# Fitting a minibinder to an acidic surface

The surface this binder covers on a bacterial DUF4259 domain-containing protein is crowded with aspartates and glutamates. Among these negative charges, spread over helices and loops, a few aromatic and aliphatic side chains offer places to pack.

Target sequence: MGAWDYGIFDDDTAYDFTDEIKTDAKTFFKSSFESAINSDYLEYDECHMVTVSAAYLDNYLNGTKYRTDSEEEKDESNVNMFSKLNLDLKLDDLKEPAIKALDIVISEKSELNELWSDNEELYPKWKRNLEELISRLK

The binder is an 87-residue helical miniprotein, starting from: MSELERVAERAYRLAFRLPRRERARLSERDFYALKAFFRLWLYHRKVRRYGRYSPSAQRAFLKFVYKLRKGGLTVDEAARYVRRLAR

Modelled complex:
């Protein structure tokens, strides 16, 4: 694990939630955002629950494609296949919670932000990438 | 700081700085060794913050064990892989 680049799916942890998303995507996204909003400090894995959920939402609502590092061209739970495979979801009500949760991920309350801030070269790119995601979800 | 904790520290530093081109050259076992020891680094961080018996620390340790198993690695094998990568 760790991350090998600044993208959301350039991190091993980003692939830990595939089963939960496949089982009930909306519930997973909603609980991920709500947990972040209600936490005093957002831990590493919970930060990834937010960024991953927001990326799936962005794919669903906007068609955005994400660089993924593998494998899963055949994987039905790949973020880039999500909108094709989930035609009847109603996710518009998750935009506002997603934006609030993402603001927390890039804040001082976030373990992921803390760890990325140690990398002077990539931290601005990581942060900008998430700010652009927030902008797309508005 | 124990020897395993030192290896975990190296894994953390490497995991956030490994260029995509170099990552593509890692064997699957090298990659799982790096993954496992990053989880061990998170474990030590959770122990310092919340205590050894906290749910957060226990979950991080279980992920360390899981990554070793997925890679088919003993702790010692994984440690040797991480040391080699951190040269």
């Amino acid at each position: 694990m760790g991350a090998w680049d600044y993208g959301i799916f350039d991190d091993d942890t980003a692939y830990d939630f595939t089963d939960e998303i496949k089982t009930d995507a909306k519930t997973f996204f909603k609980s991920s955002f709500e947990s972040a909003i209600n936490s005093d400090y957002l831990e590493y894995d919970e930060c990834h629950m937010v960024t991953v959920s927001a990326a799936y939402l962005d794919n669903y609502l906007n068609g955005t494609k994400y660089r993924t590092d593998s494998e899963e061209e055949k994987d039905e739970s790949n973020v880039n296949m999500f909108s094709k495979l989930n035609l009847d979801l109603k996710l518009d009500d998750l935009k506002e919670p997603a934006i609030k949760a993402l603001d927390i991920v890039i804040s001082e309350k976030s373990e992921l932000n803390e760890l990325w801030s140690d990398n002077e070269e990539l931290y601005p790119k990581w942060k900008r990438n998430l700010e652009e995601l927030i902008s797309r979800l508005k | 700081m124990s020897e395993l904790e030192r290896v975990a520290e190296r894994a953390y530093r490497l995991a956030f700085r490994l260029p995509r081109r170099e990552r593509a050259r890692l064997s699957e076992r090298d990659f799982y060794a790096l993954k496992a020891f990053f989880r061990l680094w998170l474990y030590h961080r959770k122990v310092r913050r919340y205590g050894r018996y906290s749910p957060s620390a226990q979950r991080a340790f279980l992920k360390f064990v899981y990554k070793l198993r997925k890679g088919g690695l003993t702790v010692d094998e994984a440690a040797r892989y991480v040391r080699r990568l951190a040269r």

Every structure and outcome here reflects a computed view of the interface, not a laboratory measurement. Each candidate is built from, and compared with, the current lead, the best design so far.

## Helix 3 and the target's glutamates

Problem: Binder Lys46 forms salt bridges with target Glu43 and Glu111. Would you keep K46R or drop it?

Solution: Either way; predicted binding doesn't shift, and the lead stays. Arginine preserves the charge and both bridges.

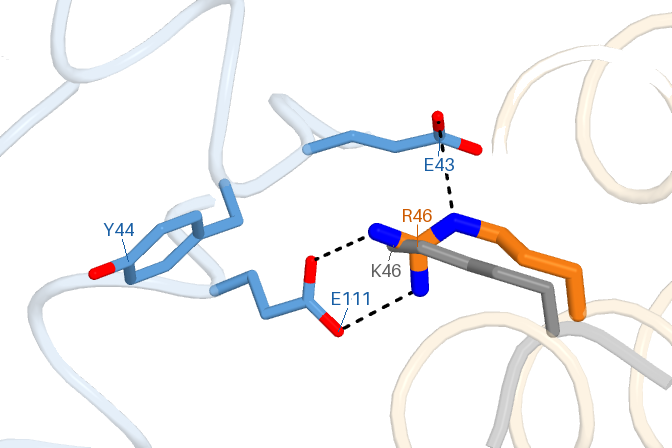
K46R with target Glu43, Tyr44 and Glu111 (old side chain gray, new orange, target blue). These views use one predicted model apiece and draw its polar contacts as dashes; only those that persist from model to model count as bonds in the text.

Problem: Binder Arg45 rests against target Glu111 and pairs with its charge and that of Glu114. Does R45V strengthen or weaken the complex?

Solution: It weakens the modelled complex. Valine only grazes Glu111, and is probably too short and nonpolar for this acidic patch.

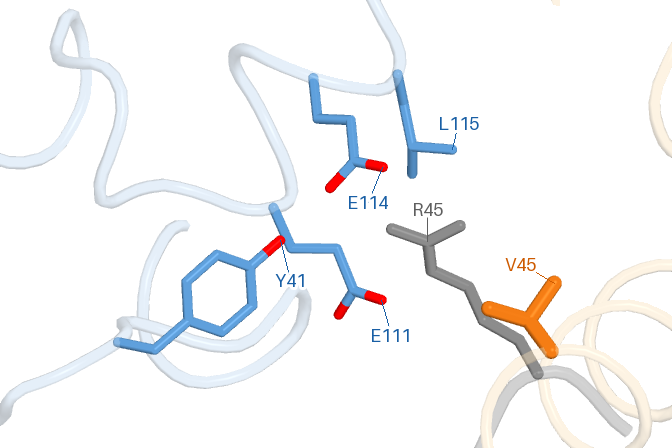
R45V with target Tyr41, Glu111, Glu114 and Leu115.

## Contacts across helices 1 to 3

Problem: Binder Arg23, in helix 2, lies against target Trp4 and bridges to Asp69. Does R23K make the association less stable?

Solution: No, predicted stability is about the same. Lysine loses the bridge but meets target Met1 and Trp4 and hydrogen-bonds to Ala3's backbone, which may compensate.

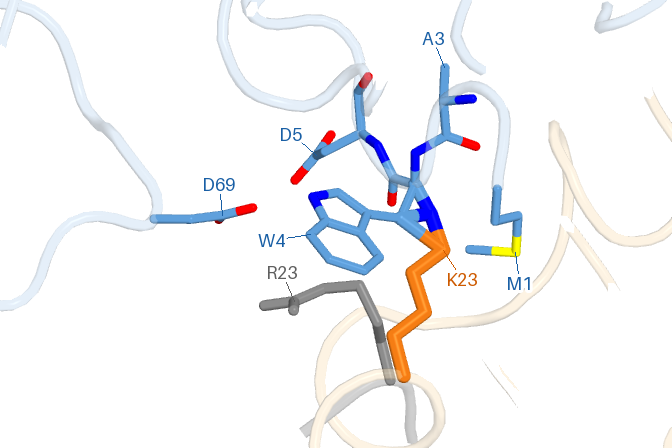
R23K with target Met1, Ala3, Trp4 and Asp69.

Problem: R23Y puts an aromatic ring in place of that same arginine. What is the impact on binding strength?

Solution: Predicted strength is unaffected. Tyrosine sits against target Met1 and Trp4, again suggesting that the Asp69 bridge is replaceable.

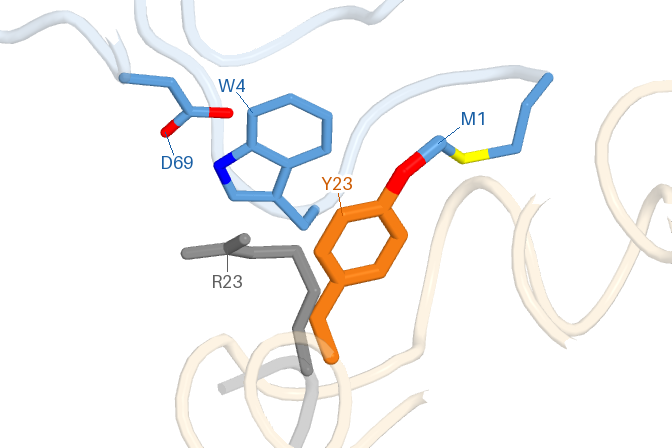
R23Y with target Met1, Trp4 and Asp69.

Problem: Binder Tyr12, in helix 1, touches target Leu115 and hydrogen-bonds to Asp118. True or false: Y12F would outperform the current lead.

Solution: False, the two are predicted to tie. Phenylalanine keeps only the Leu115 contact, so the hydroxyl seems to add little.

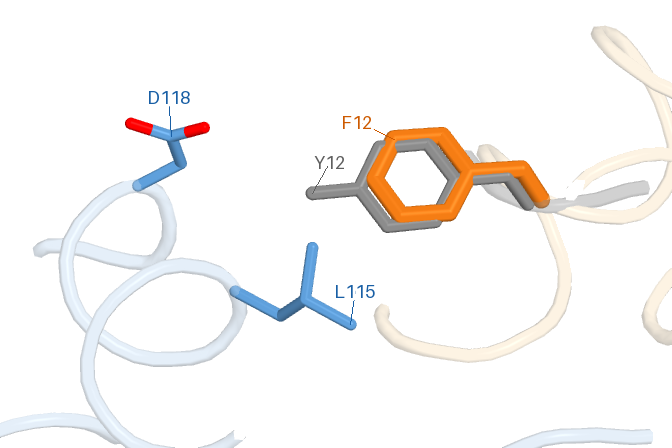
Y12F with target Leu115 and Asp118.

Problem: K46A replaces the binder lysine paired with target Glu43 and Glu111. Is affinity enhanced?

Solution: No, predicted affinity is comparable, and the starting design remains the lead. Alanine makes no lasting contact, but binder Arg59 picks up target Glu43, perhaps offsetting the loss.

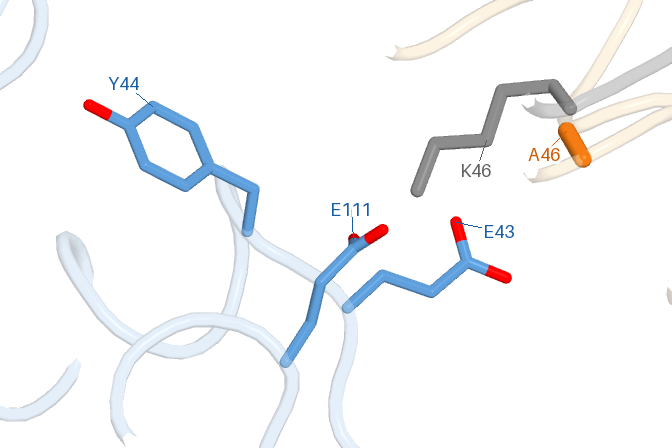
K46A with target Glu43, Tyr44 and Glu111.

Problem: Binder Ala15, in helix 1, touches target Gly2 and shares a backbone hydrogen bond with Ala3. Binder Leu18, in a loop, grazes target Trp4. Would you keep A15H with L18M?

Solution: Keep them; predicted binding improves, and this becomes the lead. Histidine hydrogen-bonds to target Asp11 and Tyr44, while methionine only brushes Trp4 and Asp5. The new bonds may help, but this candidate cannot separate the two substitutions.

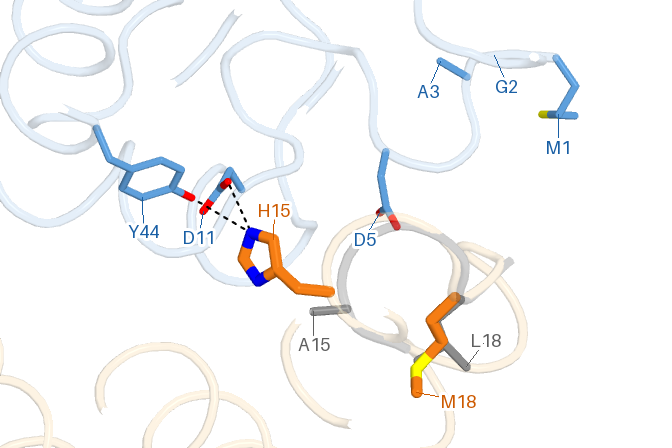
A15H and L18M with target Gly2, Ala3, Asp5, Asp11 and Tyr44.

Problem: In binder helix 3, Leu42 leans on target Tyr44, and Lys46 pairs with target Glu43 and Glu111. Does L42Y with K46M strengthen or weaken the complex?

Solution: The pair weakens it in the prediction. Tyrosine keeps the Tyr44 contact and hydrogen-bonds to Glu111, which methionine scarcely reaches. Since position 46 tolerated alanine earlier, extra bulk at 42 is a plausible but unisolated cause.

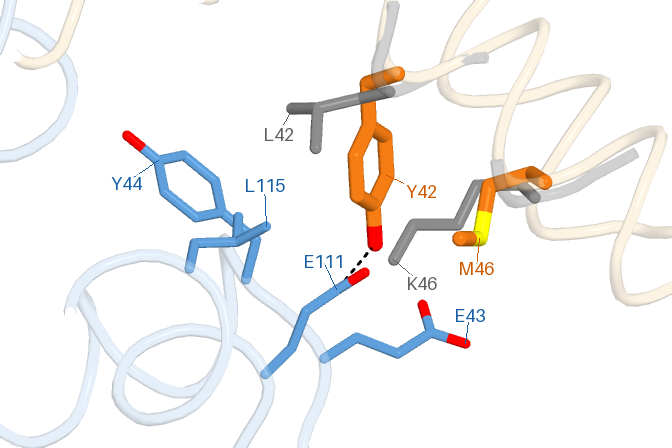
L42Y and K46M with target Glu43, Tyr44 and Glu111.

Problem: In the current lead, binder Arg23 hydrogen-bonds to the backbone of target Asp10. Does R23V make the association less stable?

Solution: No, the modelled association becomes more stable, and R23V is carried forward. Valine nestles against target Met1 and Trp4. Lysine and tyrosine reached both without benefit in the starting design, so these contacts alone don't explain the gain.

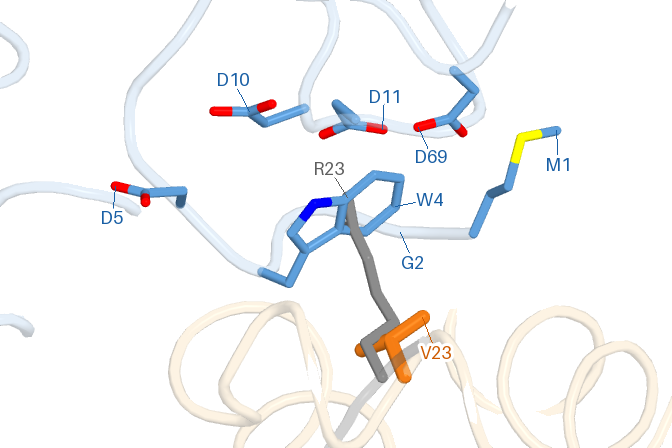
R23V with target Met1, Trp4 and Asp10.

## Along helix 1

Problem: Binder His15 touches target Gly2 and Ala3 and hydrogen-bonds to Asp11 and Tyr44. Binder Phe16 lies against target Ala3, Leu115 and Trp116. How does H15A with F16L affect binding strength?

Solution: Predicted strength decreases. Alanine loses histidine's hydrogen bonds, and leucine shifts to target Asp118 and Asn119, retaining a backbone bond to the latter. Either change could be responsible.

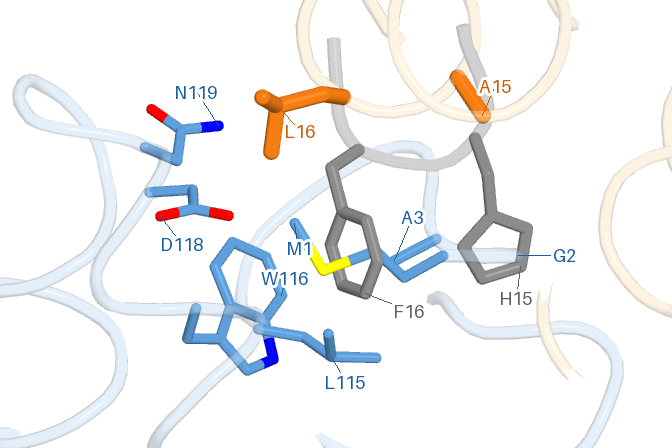
H15A and F16L with target Ala3, Leu115, Trp116, Asp118 and Asn119.

Problem: Binder Arg13 has no persistent partner on the target. True or false: R13H would outperform the current lead.

Solution: False, a tie is predicted, and Arg13 stays. Histidine finds no partner either, consistent with a position outside the interface.

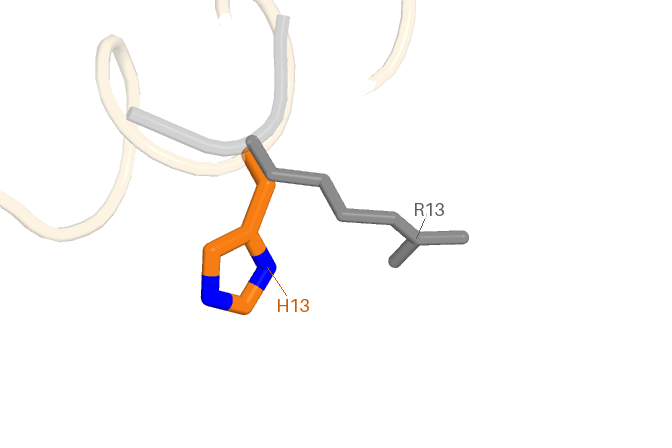
R13H, with no target residue near enough to draw.

Problem: H15A alone replaces the binder histidine bonded to target Asp11 and Tyr44. Is affinity enhanced?

Solution: No, predicted affinity is diminished. Alanine regains the backbone bond to target Ala3, apparently a poor trade. This isolates a benefit from His15, probably through its side-chain hydrogen bonds.

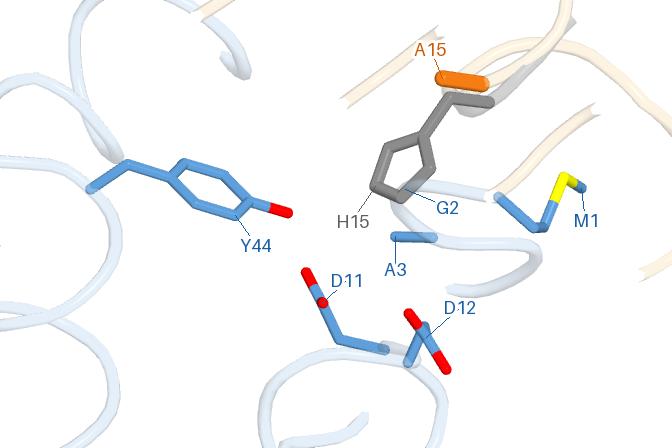
H15A with target Ala3, Asp11 and Tyr44.

## Around target Tyr44 and Leu115

Problem: Binder Leu42 rests on the ring of target Tyr44. Would you keep L42V or drop it?

Solution: Drop it; predicted binding suffers. Valine is also hydrophobic but holds no contact, likely because it is too short to reach the ring.

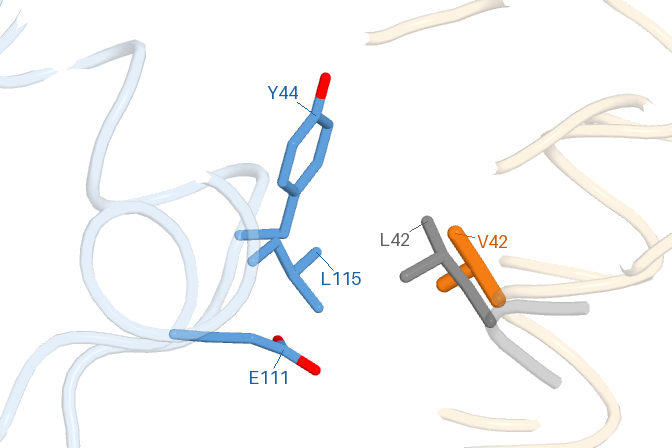
L42V with target Tyr44, Glu111 and Leu115.

Problem: Binder Ala60, in helix 4, makes no consistent contact with the target. Does A60Q strengthen or weaken the complex?

Solution: It strengthens the modelled complex and joins the lead. Glutamine hydrogen-bonds to target Asp45, and binder Arg59 gains salt bridges to target Glu43 and Glu46. The longer, polar side chain seems to help tie helix 4 to this acidic stretch.

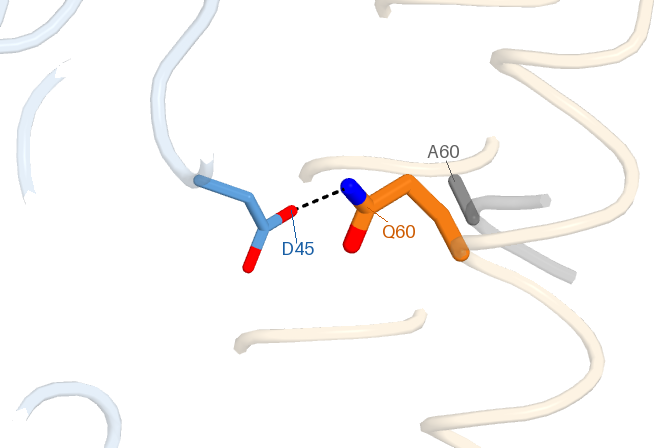
A60Q with target Asp45.

Problem: Binder Phe16 sits against target Leu115 and Trp116, and binder Leu42 against target Tyr44. Does F16N with L42A make the association less stable?

Solution: Yes, it is predicted to be far less stable. Both positions lose their packing, though the backbone bond to target Asn119 survives. Binder His15 also lets go of target Asp11 and Tyr44. Removing both hydrophobic side chains probably unsettles the interface, with each one's share unknown.

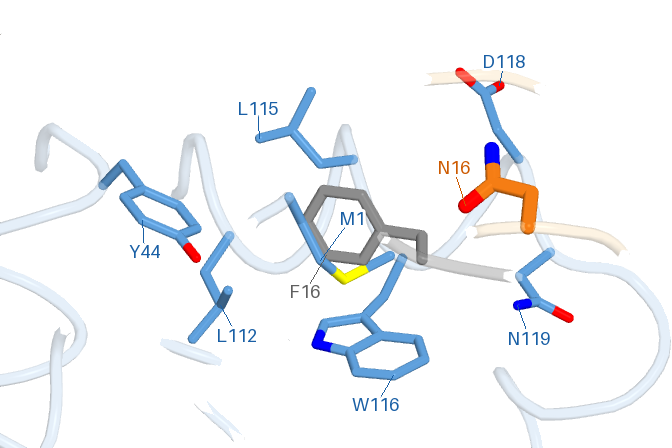
F16N with target Tyr44, Leu115, Trp116 and Asn119.

Problem: Binder Arg45 hydrogen-bonds to target Tyr41 and bridges to Glu111 and Glu114. What does R45W do to binding strength?

Solution: Predicted strength decreases. Tryptophan hydrogen-bonds to target Glu111 and lies against Glu114 and Leu115. As with valine, losing the positive charge is the likely cost.

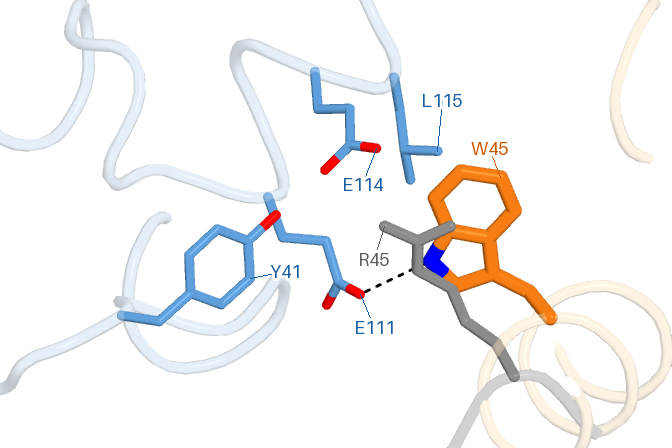
R45W with target Tyr41, Glu111, Glu114 and Leu115.

Problem: H15F swaps the binder ring bonded to target Asp11 and Tyr44 for another aromatic ring. Does this candidate show enhanced affinity?

Solution: No, expected affinity is diminished. Phenylalanine settles against target Trp4 instead. It lacks histidine's ring nitrogens, suggesting that hydrogen bonding matters more here than filling space.

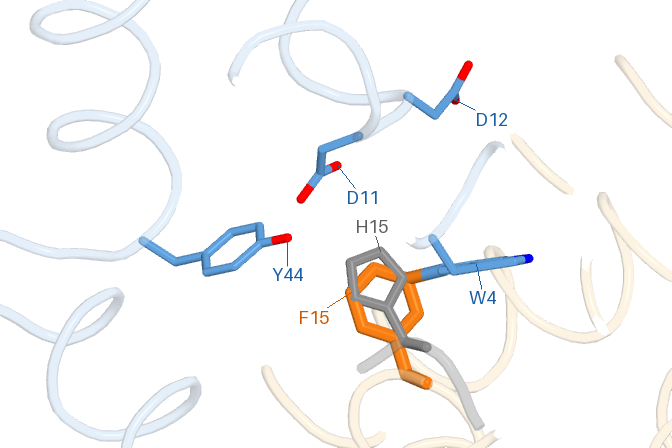
H15F with target Trp4, Asp11, Asp12 and Tyr44.

## The whole interface

The best design carries A15H, L18M, R23V and A60Q, and is predicted to bind far better than the starting one.

Final sequence: MSELERVAERAYRLHFRMPRREVARLSERDFYALKAFFRLWLYHRKVRRYGRYSPSAQRQFLKFVYKLRKGGLTVDEAARYVRRLAR

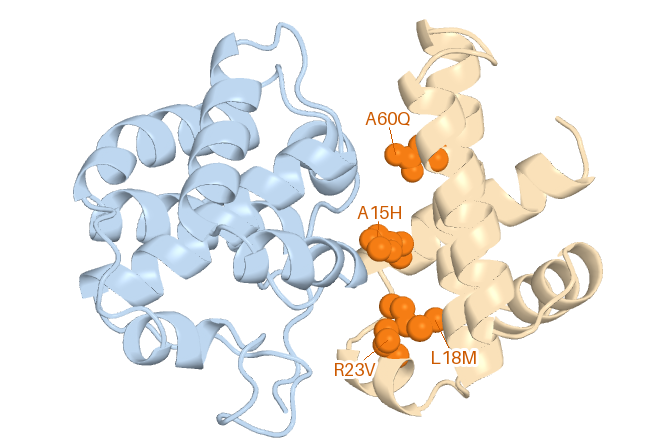
The final complex, target pale blue and binder pale orange, with substituted side chains as orange spheres.

The predictions favor hydrophobic packing supported by well-placed polar groups. Binder Leu42 suits target Tyr44, and binder Phe16 covers target Leu115 and Trp116, although Phe16 is never changed alone. Binder His15 supplies hydrogen bonds to target Asp11 and Tyr44, and binder Gln60 reaches target Asp45. Binder position 45 does best with a long, positive side chain facing target Glu111 and Glu114. Valine is favored at binder position 23, for unclear reasons.

Binder positions 12, 13 and 46 tolerate the single substitutions tried, so not every salt bridge or hydrogen bond appears essential. The predictions argue against shortening Leu42, stripping the packing at 16 and 42 together, neutralizing Arg45, or making position 15 nonpolar.